# Side-chain replacements in a nanobody against a gpW family head-tail joining protein

The target is a gpW family head-tail joining protein from Alphaproteobacteria.

Target sequence: MTDAQRLVEAENALHQLETGQSVELTTYEGHTVKYTAAKAGELRAYIARLEARIAGRPARGALRIRFGR

Starting nanobody, numbered sequentially along the chain: QVQLQESGGGLVQAGGSLRLSCAASERTSSIYTMGWFRQGPGKEREFAAAISLAEDKTYYADSVKGRFTISRDNDKNTVYLQMNSLKPDDTAVYYCAATNGFLRGLVSHPEVYQYWGQGTQVTVSS

Predicted complex (target, then binder):
Amino acid sequence: MTDAQRLVEAENALHQLETGQSVELTTYEGHTVKYTAAKAGELRAYIARLEARIAGRPARGALRIRFGR
Amino acid sequence: QVQLQESGGGLVQAGGSLRLSCAASERTSSIYTMGWFRQGPGKEREFAAAISLAEDKTYYADSVKGRFTISRDNDKNTVYLQMNSLKPDDTAVYYCAATNGFLRGLVSHPEVYQYWGQGTQVTVSS
């Protein structure tokens, strides 16, 4: 799964939280996190990290996907 | 299985206008972000404009801001790009792109788009 695919998944999860649903995601670090409305801030922070990985380029411990090509 | 069909390309004199259309197939109701990219002769593909249902927001590359307007017709699953005050540098193949992502940013990055049209040629004569 690329970071672009993770971003799409995470943005859709944030939209689903707005309707009161919970969503389970696996991060680029391989951790599975269940997000609820109470954790919307954590999901937004994850999205910001994904955006930085995609837009910025490899930072220390960063993207290893097609983005850096 | 989404299919995108562009139309409206052609030859126009500098200062003229064209309107591009992109129709998405009715294979899915989950297309939340659509955009336009372009590739000029000898250039890499670059972002032009996008529209996202997230916050009902439009996005433009600096090179087209104020001259291009993106809009959509939700009843027809169609996105339009109105291109005014065209310049020779606008000459390119214009590609429609779409994703099921409810995107709030990074719409200018082609990797976030899942579906691509075959492109329509726009040629602006000097």

Nothing here is measured in the laboratory: every structure and every outcome is a computed prediction.

1. The first variant makes two replacements in the nanobody's CDR3 loop: L to M at position 103 and E to I at position 111. L103 lies against target V8 and E11, while E111 touches target A4 and forms a salt bridge with target R69. The variant comes out ahead in the prediction and becomes the working design. M103 keeps both contacts and also reaches target L7, and I111 stays on A4 without the salt bridge. Extra nonpolar contact with this helical surface may outweigh the lost charge pair, though neither replacement can be credited alone.

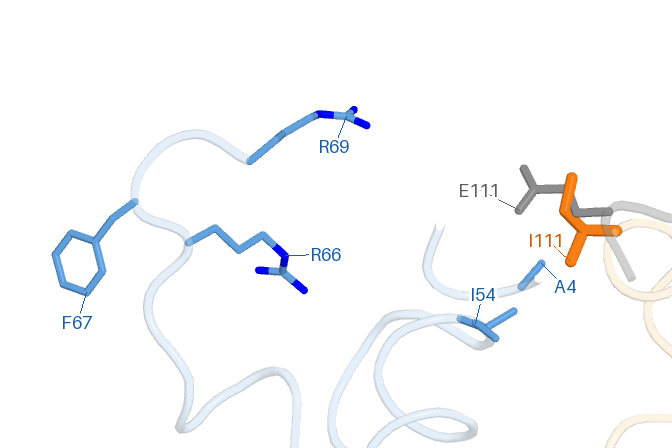
E to I at position 111 near target A4 and R69, with the old side chain gray, the new one orange and target residues blue. In every panel, a dashed line is a polar contact in that particular model; the text follows the consensus of the predictions, so the two can differ.

2. Also in CDR3, F becomes H at position 102 and H becomes L at position 109. F102 rests on target H15 and hydrogen-bonds through its backbone to target N12, and H109 meets target I54. The prediction puts this pair far behind, so it is dropped. The nanobody can no longer be placed reliably. Histidine's smaller, more polar ring may cover H15 poorly, but L109 could also be responsible.

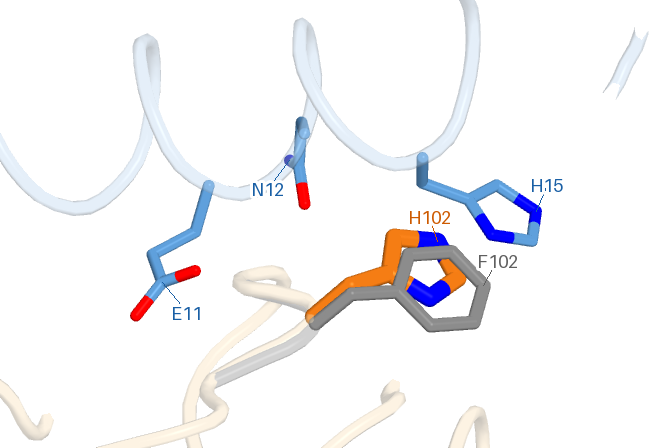
F to H at position 102, overlaid on the earlier pose beside target E11, N12 and H15.

3. The next replacements are G to D at position 101 and F to P at position 102. G101, in CDR3, only brushes target V8 and N12, next to the ring of F102 on H15. This variant falls far behind and is discarded. Its binding position is uncertain. Aspartate may crowd a tight spot, while proline removes both the ring and the backbone NH and constrains the loop.

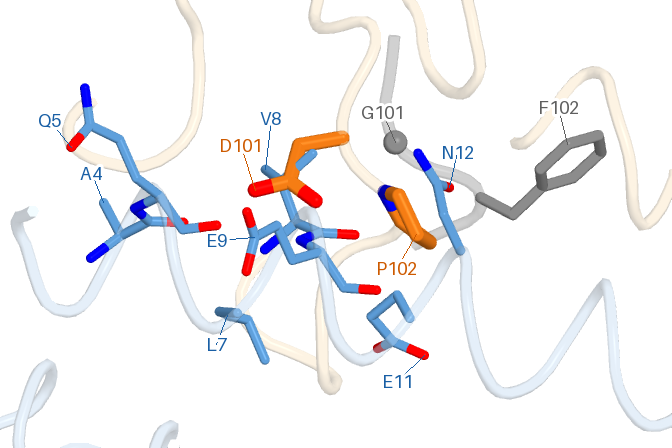
G to D at position 101 and F to P at position 102, overlaid on the earlier pose near target V8, E11 and N12.

4. T to E at CDR3 position 99 accompanies G to N at position 101. T99 grazes target V8, and G101 grazes V8 and N12. The result is far behind in the prediction, leaving the working design unchanged. No dependable arrangement of the two proteins emerges. Both variants that enlarge G101 lose heavily, which suggests limited room there, although each carries a second replacement.

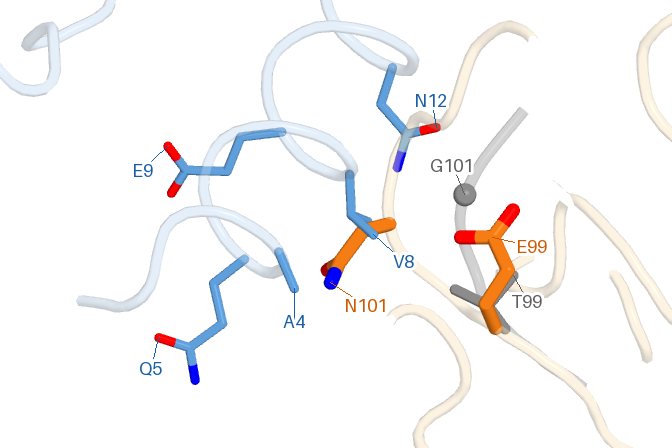
T to E at position 99 and G to N at position 101, overlaid on the earlier pose near target V8 and N12.

5. Two side chains are shortened: F to A at position 102 and I to A at position 111. The originals contact target H15 and A4, respectively. The variant trails by a wide margin and is not kept. The model finds no settled placement, plausibly because two methyl groups offer too little surface to bury against the target helix.

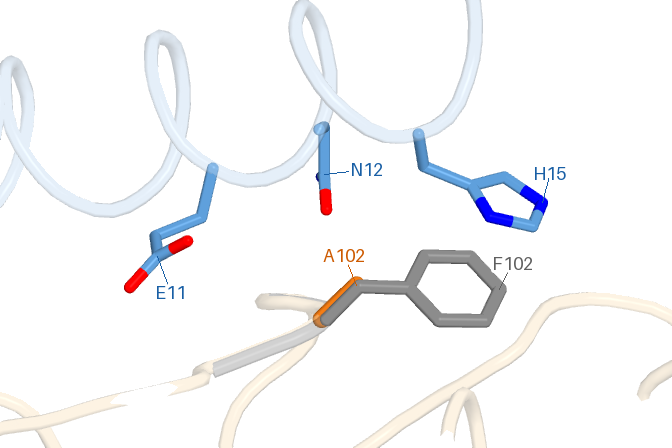
F to A at position 102, overlaid on the earlier pose beside target N12 and H15.

6. Here F changes to R at position 102, and G to S at position 105. F102 covers target H15, whereas G105, further along CDR3, makes only faint contact with target E11 and E51. This combination comes out far behind and is set aside. With no trustworthy pose, the cause is open, but a flexible, charged arginine may be a poor substitute for a flat ring.

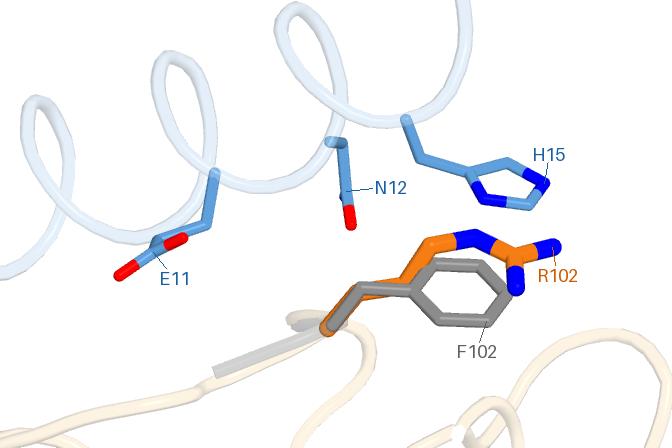
F to R at position 102, with target E11, N12 and H15.

7. F to Y at position 102 is paired with V to I at position 112. F102 engages target N12 and H15, and V112, late in CDR3, skims target L7 and V8. The prediction places the variant ahead, and it becomes the working design. Y102 and I112 make the same contacts as their predecessors, so these do not explain the gain. Nanobody R104, however, is no longer close to target R44, which may relieve repulsion between their positive charges.

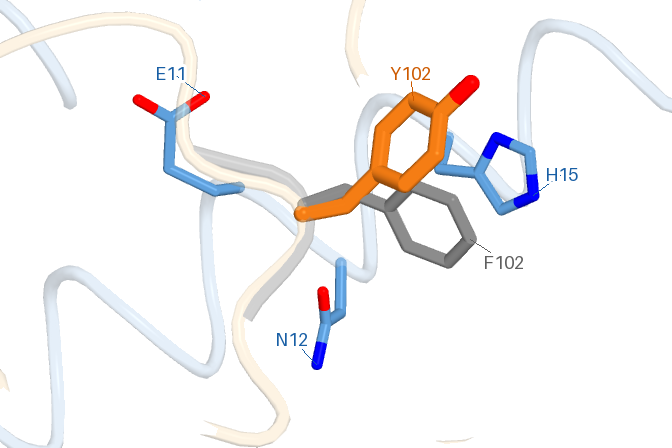
F to Y at position 102, with target E11, N12 and H15.

8. This variant replaces Y with R at position 102 and H with P at position 109. Y102 lies on target H15 and bonds to N12, and H109 contacts target I54. It finishes far behind the working design, which stands. The complex has no well-defined geometry. Arginine at 102 has now appeared in two large losses with different partners, casting suspicion on the removal of the ring.

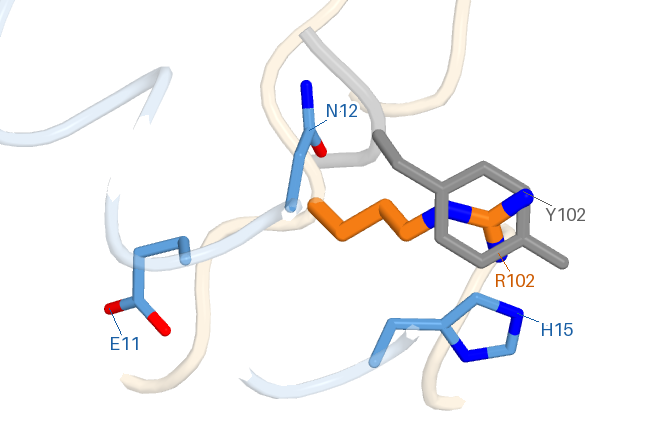
Y to R at position 102, with target E11, N12 and H15.

9. Y to L at position 102 comes with R to I at position 104. Y102 covers target H15. R104, in mid-CDR3, forms salt bridges with target E11 and E18, hydrogen-bonds with E11, and lies along E11 and L14. The pair lands far behind in the prediction and is abandoned. Its placement is unreliable. Isoleucine cannot pair with either glutamate, and the simultaneous loss of the ring may add to the cost.

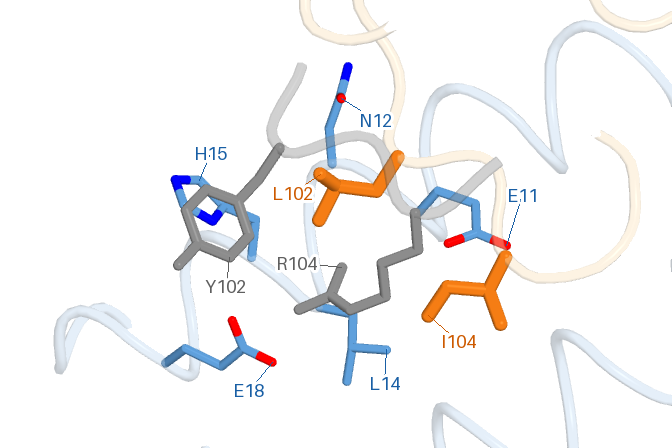
Y to L at position 102 and R to I at position 104, with target E11, L14, H15 and E18.

10. The replacements are R to K at position 104 and I to M at position 112. R104 spans target E11 and E18, and I112 lightly touches target L7 and V8. The variant is far behind and goes no further. Again the model cannot settle on a complex. Lysine keeps the charge but lacks arginine's broad guanidinium group, which may be needed to engage both glutamates. A contribution from M112 cannot be excluded.

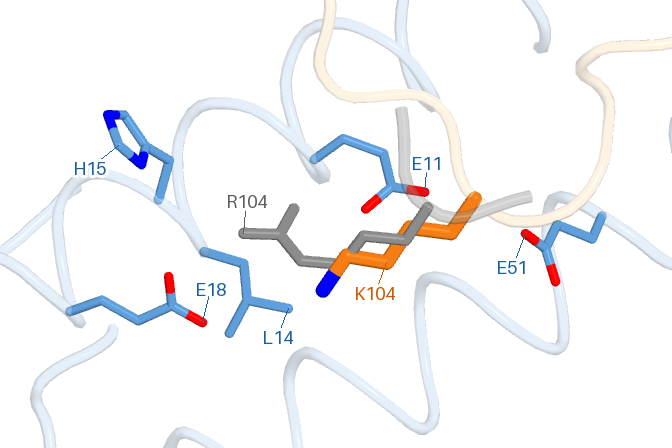
R to K at position 104, overlaid on the earlier pose near target E11, L14 and E18.

11. G becomes R at position 105, and H becomes P at position 109. G105 scarcely reaches target E11 and E51, while H109 sits against target I54. These replacements come out ahead in the prediction and enter the working design. R105 lies along E51 and forms a salt bridge with it, and P109 retains the I54 contact. The new charge pair is a plausible source of the gain, though proline may also steady the loop. Its acceptance here points further toward R102 as the difficulty in variant 8.

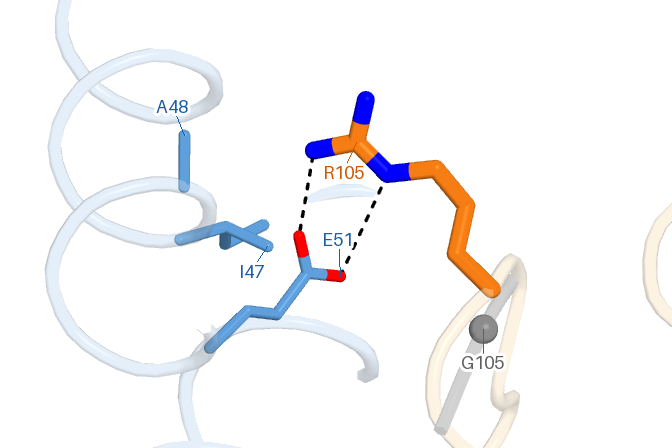
G to R at position 105, with target I47, A48 and E51.

12. Y to L at position 102 is now combined with I to F at position 112. Y102 rests on target H15, and I112 just meets target A4, L7 and V8. The prediction leaves this variant far behind, and it is rejected. No convincing pose remains. Leucine's nonpolar bulk may not substitute for a ring at 102, and phenylalanine may be too large at 112.

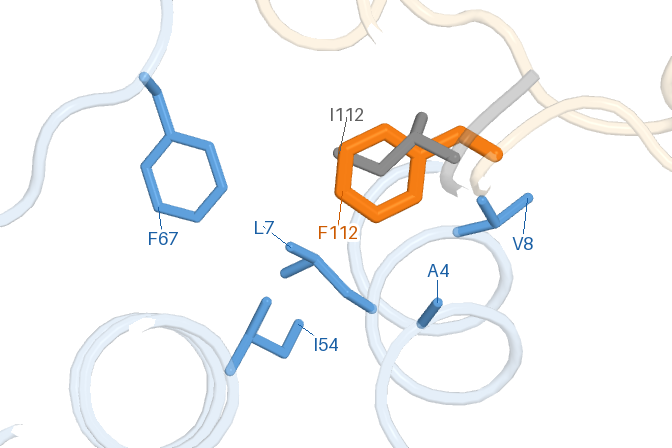
I to F at position 112, with target A4, L7 and V8.

13. N changes to D at CDR3 position 100, and P to T at position 109. N100 hydrogen-bonds through its backbone to target N12, and P109 contacts target I54. The variant comes out behind, so the working design stays. D100 keeps the backbone bond, but T109 touches target F67 instead of I54, and nanobody R105 gains contacts with target L7 and E11, including a salt bridge to E11. The loop appears to shift into a less favorable seat, perhaps without proline's restraint. An added negative charge near an acidic helix may also count against it.

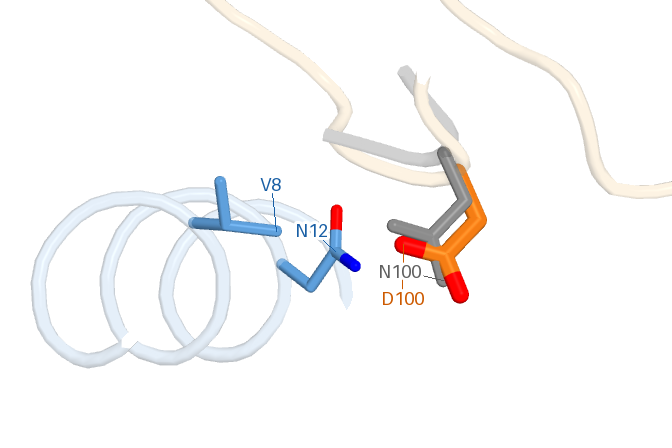
N to D at position 100, with target V8 and N12.

14. N to L at position 100 is tested alongside I to E at position 112. N100 bonds to target N12, and I112 brushes target A4, L7 and V8. This pair ends far behind and is not retained. The model gives no firm placement. Glutamate would put a charge beside a nonpolar patch, while leucine gives up an amide that may help shape the loop.

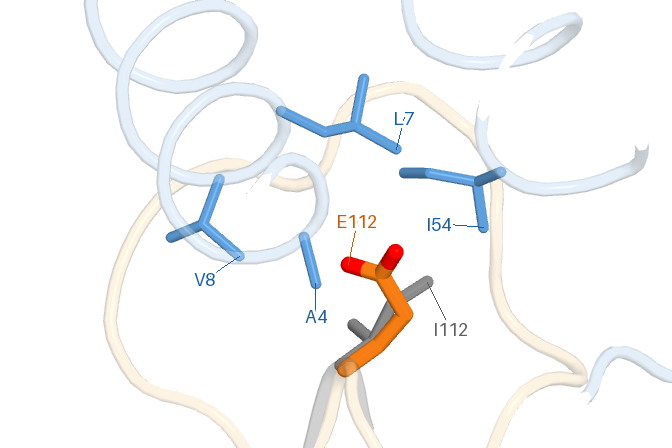
I to E at position 112, overlaid on the earlier pose near target A4, L7 and V8.

15. Y to D at position 32, in CDR1, joins S to R at position 108, in CDR3. Y32 grazes target N12, and S108 has no consistent contact with the target. In the prediction the variant drops far behind, and it is discarded. Neither new residue touches the target steadily, and nanobody P109 loses target I54. The effect may therefore be indirect, through altered support for CDR3.

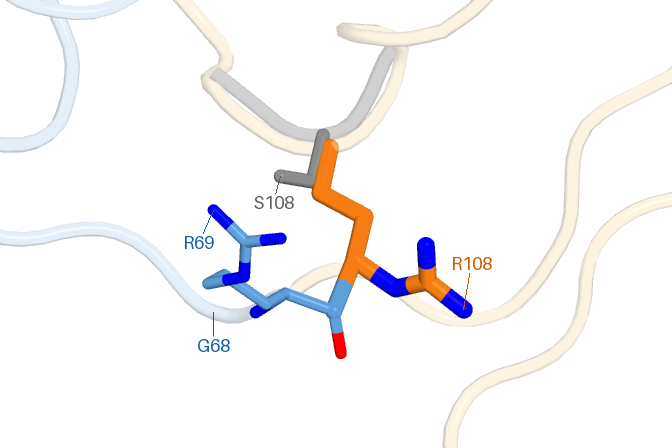
S to R at position 108, with target G68 and R69.

16. Two glycines are introduced: R to G at position 104 and S to G at position 108. R104 engages target E11, L14 and E18, whereas S108 makes no lasting target contact. The variant comes out far behind and is left aside. G104 keeps a backbone hydrogen bond to E11 but loses both salt bridges and the L14 contact, and G108 remains unengaged. Nanobody Y102 gains contact with target N12. Loss of the arginine side chain is the likeliest cause, possibly compounded by a looser loop.

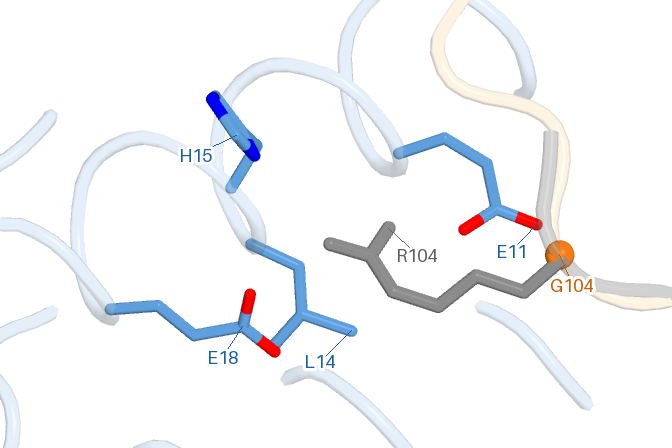
R to G at position 104, with target E11, L14 and E18.

17. M becomes I at position 103, and R becomes S at position 105. M103 lies across target L7, V8 and E11, and R105 pairs with target E51. The prediction sets the variant far behind, and both original residues stay. I103 touches V8 and E11 but, like the starting leucine, misses L7. S105 offers E51 a hydrogen bond in place of the salt bridge. Reach, charge or both probably matter.

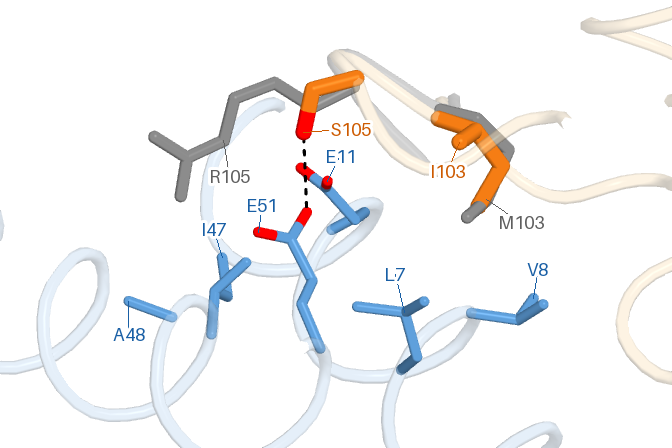
M to I at position 103 and R to S at position 105, with target L7, V8, E11 and E51.

18. Y to F at position 102 and I to V at position 112 restore two starting residues. Y102 contacts target N12 and H15, and I112 skims target A4, L7 and V8. The reversal is far behind in the prediction and is not adopted. Both positions keep their contacts, although nanobody R105 no longer lies closely against target E51. The result agrees with variant 7 in favoring Y102 and I112 together, but the contacts explain little of so large a loss.

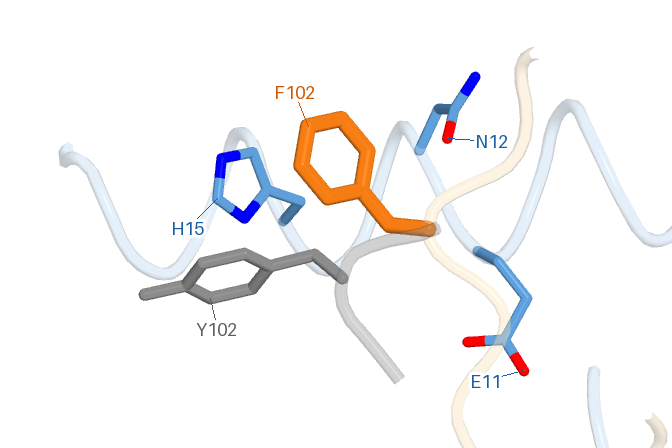
Y to F at position 102, with target E11, N12 and H15.

19. L to W at position 106 is combined with P to G at position 109. L106, in CDR3, nestles against target L7, E51 and I54, and P109 also meets I54. The variant falls far behind, and the working design is unchanged. W106 keeps all three contacts and adds a hydrogen bond to E51, but G109 loses steady contact with the target. Nanobody R104 loses its backbone bond to target E11, and R105 its close fit against E51. A bulky ring and a flexible glycine may together unseat the neighboring residues.

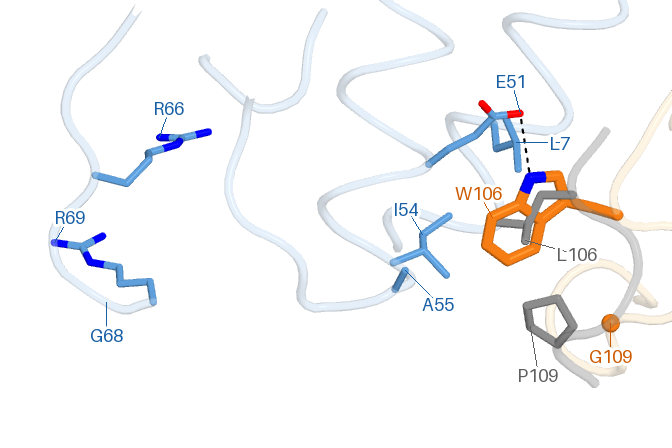
L to W at position 106 and P to G at position 109, with target L7, E51 and I54.

The best design overall is variant 11, which also carries the replacements of variants 1 and 7. It comes out far ahead of the starting nanobody in the prediction, with a confidently modelled interface.

Final sequence: QVQLQESGGGLVQAGGSLRLSCAASERTSSIYTMGWFRQGPGKEREFAAAISLAEDKTYYADSVKGRFTISRDNDKNTVYLQMNSLKPDDTAVYYCAATNGYMRRLVSPPIIYQYWGQGTQVTVSS

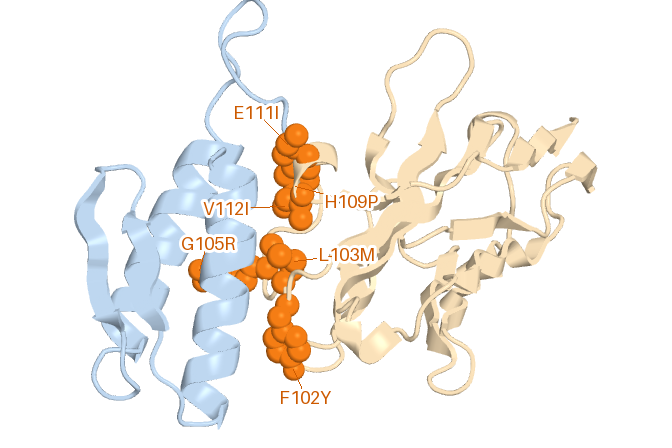
The final complex, with the target pale blue, the nanobody pale orange and side chains that differ from the start as orange spheres.

The predictions favor a CDR3 loop that matches both the acidic and the nonpolar parts of the target's helical surface. Arginine at nanobody position 104 pairs with target E11 and E18 while covering L14, and a second arginine at 105 pairs with target E51. Position 102 favors a six-membered aromatic ring on target H15, preferably tyrosine accompanied by isoleucine at 112. The backbones of nanobody N100 and Y102 hydrogen-bond to target N12. Nonpolar side chains complete the interface: methionine at 103 reaches target L7 and V8, leucine at 106 fits against L7 and I54, proline at 109 meets I54, and isoleucine at 111 covers A4.

The predictions argue against removing the ring at 102, replacing R104 even with lysine, enlarging G101, putting charge or extra bulk at 112, and combining a larger residue at 106 with a glycine at 109. Every variant changes two residues at once, so these preferences are inferences, best supported at positions 102 and 104, where they recur with different partners.